# Fitting a nanobody to a ParE-like toxin

The surface this nanobody covers is a stretch of beta sheet, bordered by loops and the start of a helix, where hydrophobic side chains lie among charged ones. It belongs to a ParE-like toxin domain protein from a type II bacterial toxin-antitoxin system. All structures and binding effects described here are computed, not measured.

Target sequence: MSEGPQNREIDVYQSNRFEKALDKLPEKLQQIVEDEIDKIVDNPELGEQKKGDLSYLRVHKFKLNNQLTLLGYSWVENKIELYLLSLEPHENFYQAQKKAPKS

Starting nanobody: QWQLVESGGGLVQAGGSLRLSCTASGFPIRDYIMAWYRQTAGNEREWVAFITLIGTTDYAKSVKGRFTISRDNAKNTVYLQMNSLKPEDTAVYYCATVDLDPGGETVYHWGQGTPVTVSS

Predicted structure:
Amino acid sequence: MSEGPQNREIDVYQSNRFEKALDKLPEKLQQIVEDEIDKIVDNPELGEQKKGDLSYLRVHKFKLNNQLTLLGYSWVENKIELYLLSLEPHENFYQAQKKAPKS
Amino acid sequence: QWQLVESGGGLVQAGGSLRLSCTASGFPIRDYIMAWYRQTAGNEREWVAFITLIGTTDYAKSVKGRFTISRDNAKNTVYLQMNSLKPEDTAVYYCATVDLDPGGETVYHWGQGTPVTVSS
């Protein structure tokens, strides 16, 4: 474990949406997501930061069951809030959702 | 179905106070980051404040110390208490959710806005 610069108390919270998405996964896949959460706790700046007035939001990408998966979270004042767990974000799925007219 | 409705705007003299409310319908705000933005004519919307799920807040530098964002998840409502108002605070104020789509891109759901005029 690295020394020194990490804060000793990082609070981690899951939104109800995140918790429900996680709970629907088989136990083996839940463990993979938990391992990725652990990586974020070890390095809260791991996810790609959103720009501008949304700089507190980050997106961590990883593979879950051979599919690209997105974990959206915030990192503010030593608190991590897990907002989004998006499964199977591939081009066809994403294109269908983008065509829904709610921007 | 999803709707955000702001209220509490109006005309106020400089130095005065207003409390804006934003009530959501069709979804529970407890799962979303909530924010206030404002817009003057001919300009882009300007971020004012946000509040996270667990109540962590931050503010634009121009309003820090004068404005307070809060949330009441039981009433499905977010508030903006605006104190020590200045003419420069004159704008249409918008409530928003701030979220991410499955591709990781930012998605906003906006209210209709409530106008605030601060006279000198």

Numbering runs sequentially along each chain, without an antibody scheme. Each candidate is built on the best design so far, called the parent sequence, and compared with it. CDR1, CDR2 and CDR3 are the nanobody's binding loops.

## The loops around target R17 and E81

How would binding shift with D to Y at position 31 and L to Y at position 53? In CDR1, D31 rests against target N16 and R17 and hydrogen-bonds to the N16 backbone. In CDR2, L53 touches target S15 and Y83, and its backbone bonds to target E81.

Result: It would likely weaken sharply. No reliable bound arrangement emerges. The bulky rings may crowd this edge, but their effects cannot be separated.

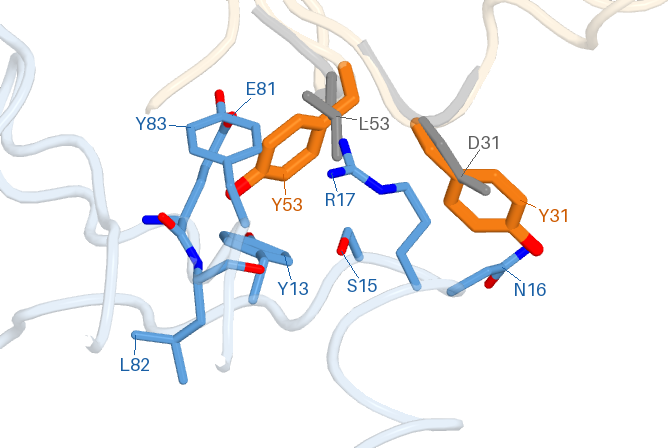
L to Y at position 53 and D to Y at position 31, overlaid on the parent pose near target N16, R17 and Y83, with old side chains gray, new ones orange and target residues blue. In every panel, a dashed line is a polar contact in that particular model; only those that persist from model to model count as bonds in the text.

What is the binding outcome of T to V at position 52 and L to S at position 100? T52 in CDR2 hydrogen-bonds to target E81, while L100 in CDR3 lies against target K50 and V59.

Result: Severely impaired binding is predicted. The nanobody's placement becomes uncertain. Valine lacks threonine's hydroxyl and serine lacks leucine's hydrophobic bulk, so either loss could matter.

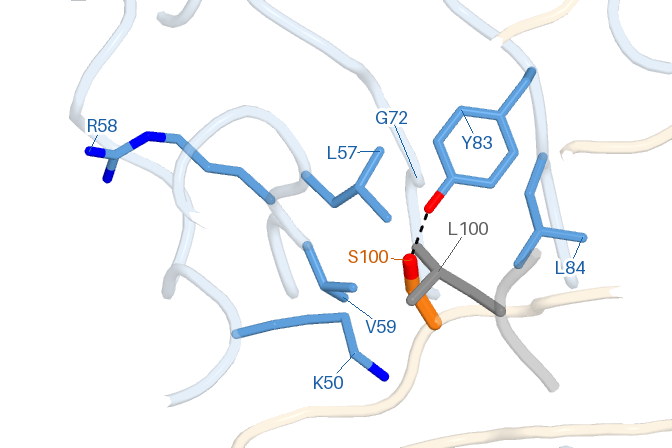
L to S at position 100, near target K50, L57 and V59.

What are T to N at position 56 and V to E at position 98 likely to do to binding? T56 in CDR2 meets target V76 and E77, and V98 in CDR3 meets target L54.

Result: Likely diminish it. There is no dependable pose to inspect, though placing a charge beside a leucine is a plausible cost.

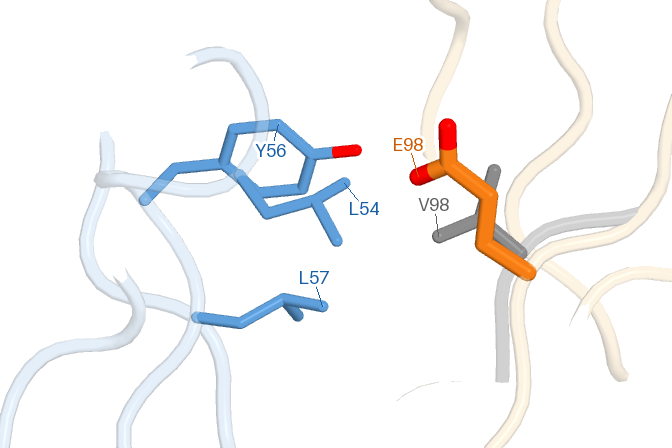
V to E at position 98, overlaid on the parent pose beside target L54, Y56 and L57.

How would binding respond to D to Y at position 31 paired with P to Q at position 102? D31 sits against target N16 and R17, and P102 in CDR3 touches target F93.

Result: It would probably weaken greatly. The complex cannot be placed with confidence. Tyrosine at position 31 is now shared by two large losses, which makes it a suspect without isolating it.

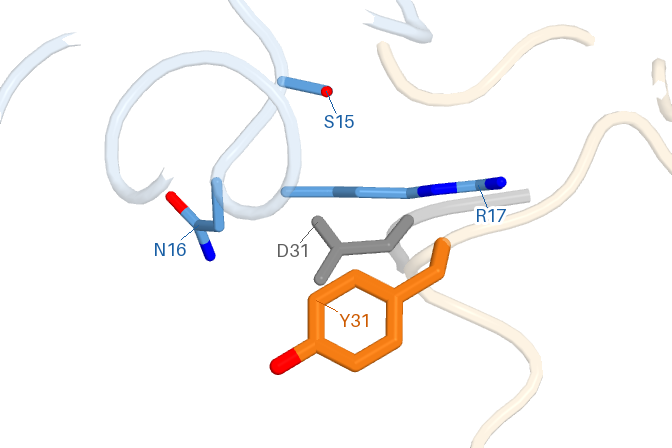
D to Y at position 31, beside target S15, N16 and R17.

What outcome follows from Y to W at position 32 and F to I at position 50? Y32 in CDR1 leans on target R17, and F50 in CDR2 on target Y56.

Result: Predicted binding is essentially unchanged, and the parent sequence stays. Both new side chains keep their partners, while target Y56 trades contact with binder I33 for binder D58. These positions seem to tolerate some reshaping.

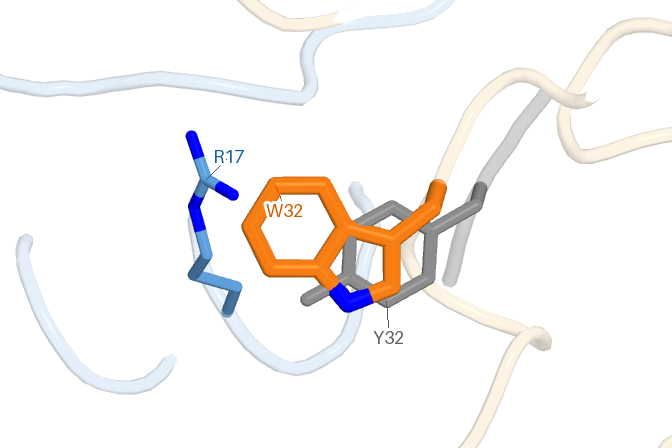
Y to W at position 32, next to target R17.

What is D to L at position 99 likely to do? D99 in CDR3 forms a salt bridge, a pairing of opposite charges, with target R17.

Result: Likely diminish binding. No convincing pose remains. Leucine is close to aspartate in size but cannot pair with arginine, so this single edit suggests that the charge matters.

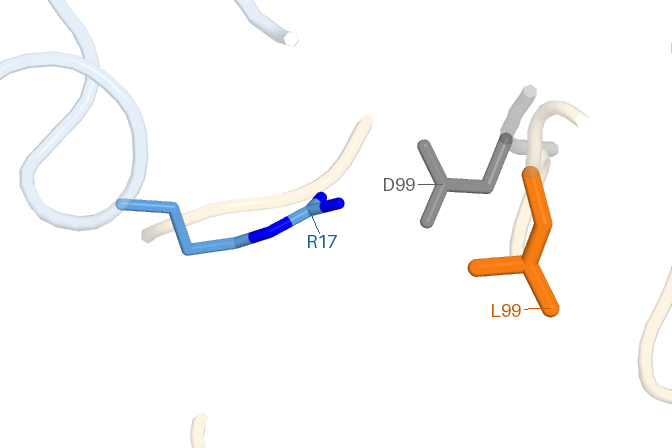
D to L at position 99, overlaid on the parent pose by target R17.

How would binding shift with D to R at position 31 and E to W at position 105? D31 contacts target N16 and R17, whereas E105 in CDR3 only grazes target K50.

Result: It would likely become much weaker. The bound geometry is unresolved. Both edits remove an acid near a positive target residue, and the new arginine may also repel target R17.

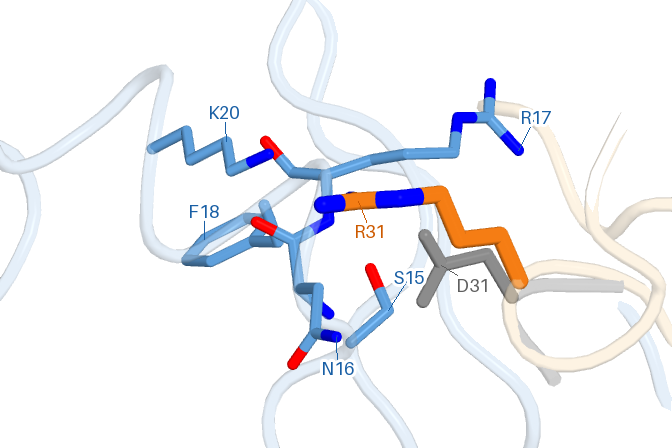
D to R at position 31, overlaid on the parent pose near target N16, R17 and K20.

## The face of the sheet and its borders

What is the outcome of L to V at position 100 alone? The parent's leucine reaches target K50 and V59.

Result: Impaired binding is predicted. V100 keeps target V59 but loses K50. New contacts elsewhere, binder Q39 with target S103 and binder P102 with target Y94, do not compensate. Valine is also hydrophobic, so its shorter reach is the likely problem.

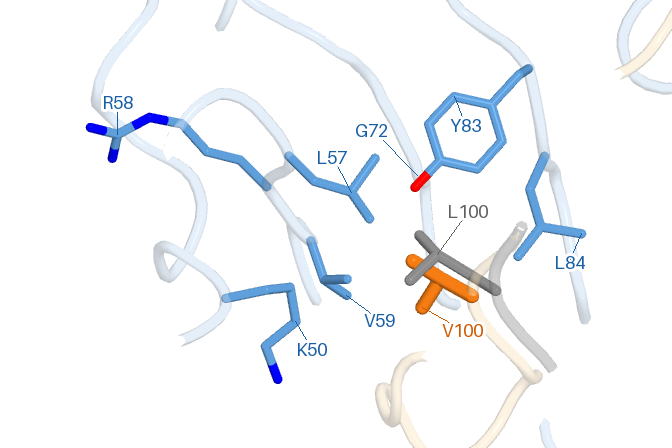
L to V at position 100, with target K50, V59 and L84.

What are D to Q at position 99 and E to L at position 105 likely to do? D99 pairs with target R17, and E105 brushes target K50.

Result: Likely reduce binding a great deal. No trustworthy pose appears. Glutamine can hydrogen-bond but is neutral, which fits a need for charge at position 99, although the second edit may contribute.

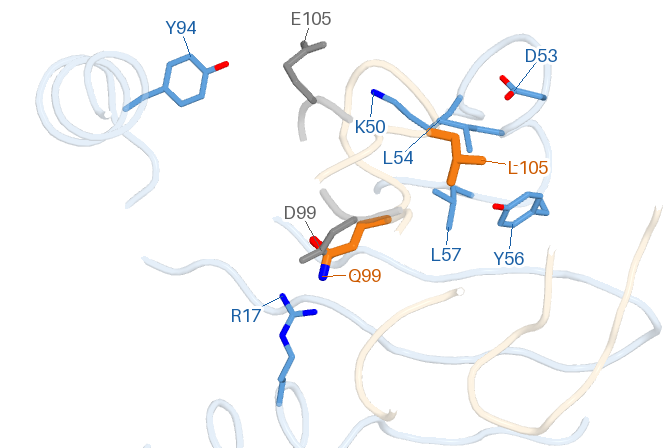
D to Q at position 99 and E to L at position 105, overlaid on the parent pose near target R17, K50 and L54.

How would binding change with D to R at position 99 and L to T at position 100? The original residues supply the salt bridge to target R17 and the packing against target K50 and V59.

Result: It would probably fall steeply. The nanobody finds no clear placement. Arginine facing arginine could repel, and threonine again shortens the side chain at position 100.

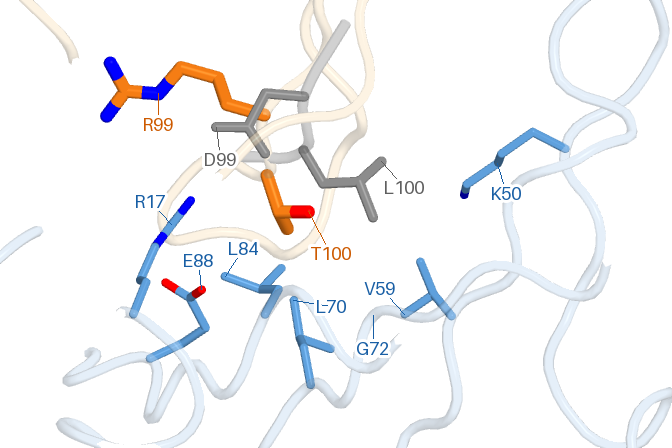
L to T at position 100 and D to R at position 99, near target R17, K50 and V59.

What comes of D to E at position 99 and P to S at position 102? D99 pairs with target R17, and P102 rests on target F93.

Result: About the same predicted binding, so neither edit is kept. E99 preserves the salt bridge, supporting the idea that either acid can serve. The S102 backbone bonds to target S86, and binder F50 and Y108 pick up target V76 and L54, respectively. Binder D31 loses its bond to target N16, perhaps offsetting those gains.

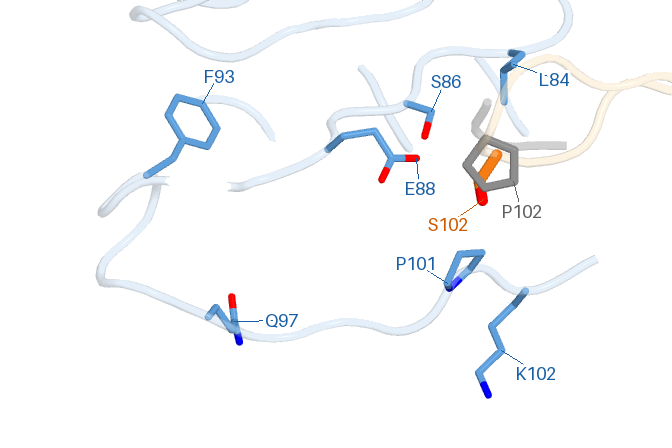
P to S at position 102, near target S86, E88 and F93.

What are L to H at position 53 and E to W at position 105 likely to do? L53 lies against target S15 and Y83, with a backbone bond to target E81. E105 has only a glancing contact with target K50.

Result: Likely diminish binding severely. Without a credible pose, the cause stays open. Histidine may be too polar for the leucine's site, or tryptophan may be a poor neighbour for the lysine.

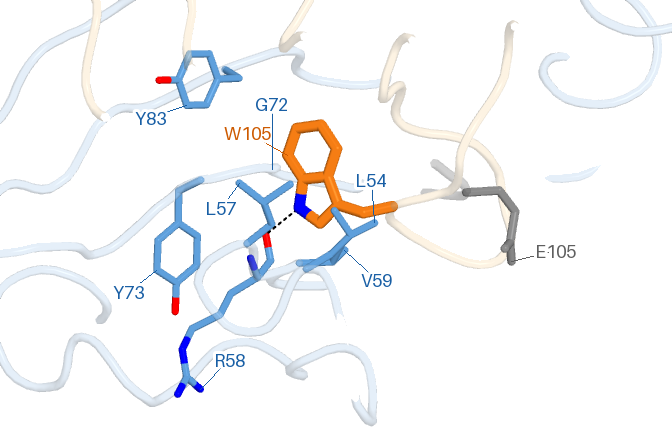
E to W at position 105, with target L54, L57 and V59.

How would binding shift with L to F at position 100 and P to T at position 102? L100 touches target K50 and V59, and P102 touches target F93.

Result: It would probably strengthen greatly, and this candidate becomes the parent sequence. F100 spreads across target L57, V59, G72, Y83 and L84, while the T102 backbone bonds to target S86. Binder E105 gains a salt bridge to target K50, binder T106 also meets that lysine, and binder Y108 reaches target L54.

Target G72 has no side chain, plausibly leaving room for a ring among its hydrophobic neighbours. Replacing proline also frees a backbone NH for hydrogen bonding. Serine at position 102 bonds to the same target residue with no net gain, which hints at a role for phenylalanine, but the credit belongs to the pair.

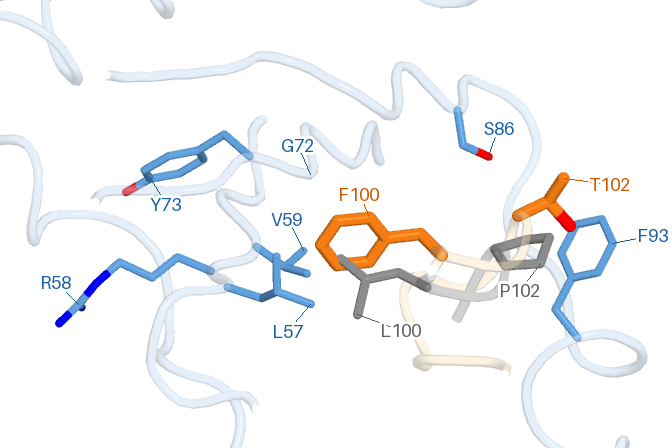
L to F at position 100 and P to T at position 102, with target L57, V59, G72 and S86.

What is the outcome of F to Y at position 50 and L to Y at position 53? F50 contacts target Y56, while L53 contacts target S15 and Y83 and bonds through its backbone to target E81.

Result: Strongly impaired binding is predicted. Y50 adds target L54, and Y53 hydrogen-bonds to the backbone of target Y13, Q14, S15 and L82. However, binder T56 loses target V76 and E77, and binder F100 loses target Y83. Making room for the tyrosines may unseat other parts of the interface, so extra local bonds need not mean a better design.

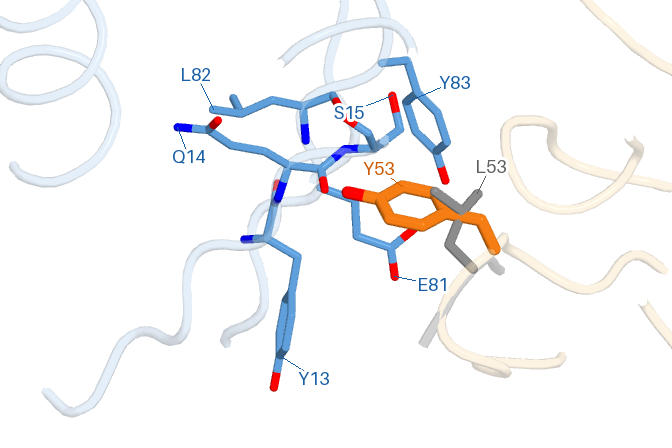
L to Y at position 53, among target Y13, Q14, S15 and L82.

## The rim near target L54 and E88

What is T to V at position 106 likely to do? This CDR3 threonine sits against target K50 and L54.

Result: Likely enhance binding, and the edit is carried forward. V106 keeps both partners, although binder Y108 loses target L54. Swapping a hydroxyl for a methyl preserves shape and probably better suits the leucine and the lysine's hydrocarbon stem.

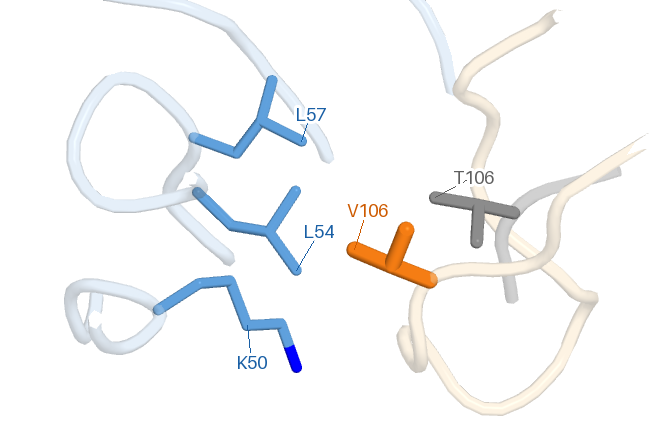
T to V at position 106, beside target K50, L54 and L57.

How would binding shift with R to S at position 30 and G to D at position 103? R30 in CDR1 has no lasting target contact, and G103 in CDR3 only skims target L70 and E88.

Result: It would probably strengthen, and both edits join the parent sequence. The contacts do not explain why: S30 still has no steady partner, and D103 sits near the like charge of target E88.

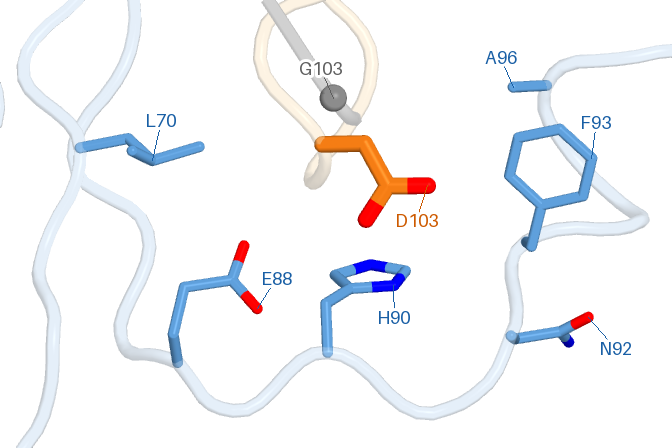
G to D at position 103, near target L70, E88 and H90.

What is the binding outcome of V to I at position 98? In the current parent sequence, V98 lightly touches target L54, Y56 and L57.

Result: Predicted binding is roughly unchanged, so valine stays. I98 settles against target L54, while binder I33 loses target Y56, possibly an even trade.

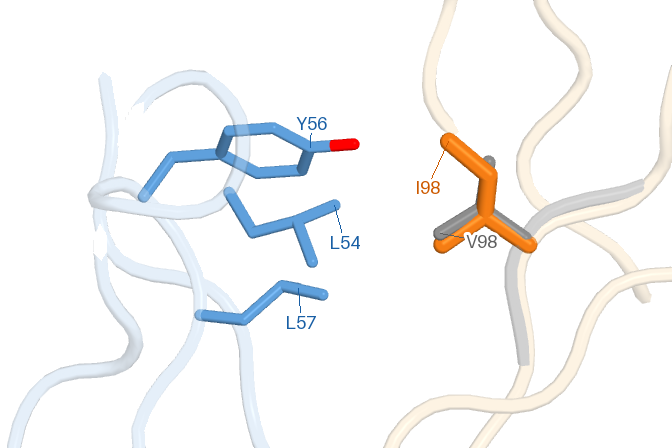
V to I at position 98, beside target L54, Y56 and L57.

## The whole interface

The best design carries R to S at position 30, L to F at position 100, P to T at position 102, G to D at position 103 and T to V at position 106. Its interface is confidently modelled, and its predicted binding is far better than the starting nanobody's.

Final sequence: QWQLVESGGGLVQAGGSLRLSCTASGFPISDYIMAWYRQTAGNEREWVAFITLIGTTDYAKSVKGRFTISRDNAKNTVYLQMNSLKPEDTAVYYCATVDFDTDGEVVYHWGQGTPVTVSS

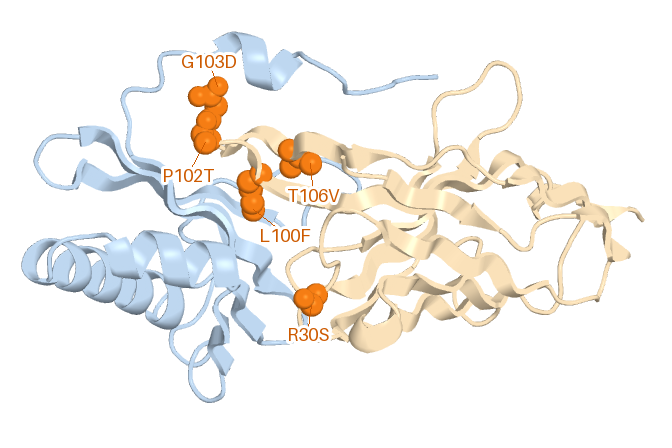
The final complex, with the target pale blue, the binder pale orange and side chains that differ from the start as orange spheres.

The predictions favor a CDR3 that combines hydrophobic packing with charge pairing. Phenylalanine at position 100 covers the sheet around target V59 and G72, accompanied by threonine at 102, whose backbone bonds to target S86. Valine at 106 suits target K50 and L54. Acids at binder positions 31 and 99 pair with target R17, and another at 105 pairs with target K50.

The favored designs also retain the CDR2 grip on target E81, through the T52 hydroxyl and the backbones of L53 and I54. Hydrophobic binder residues at 33 and 50 cover target Y56, while framework residues Y37 and W47 meet target D53.

The clearest things to avoid, each tested alone, are leucine in place of the acid at 99 and the shorter valine at 100. Paired edits also argue, less directly, against rings at 53, replacing the acids at 31 or 105, and putting a charge at 98.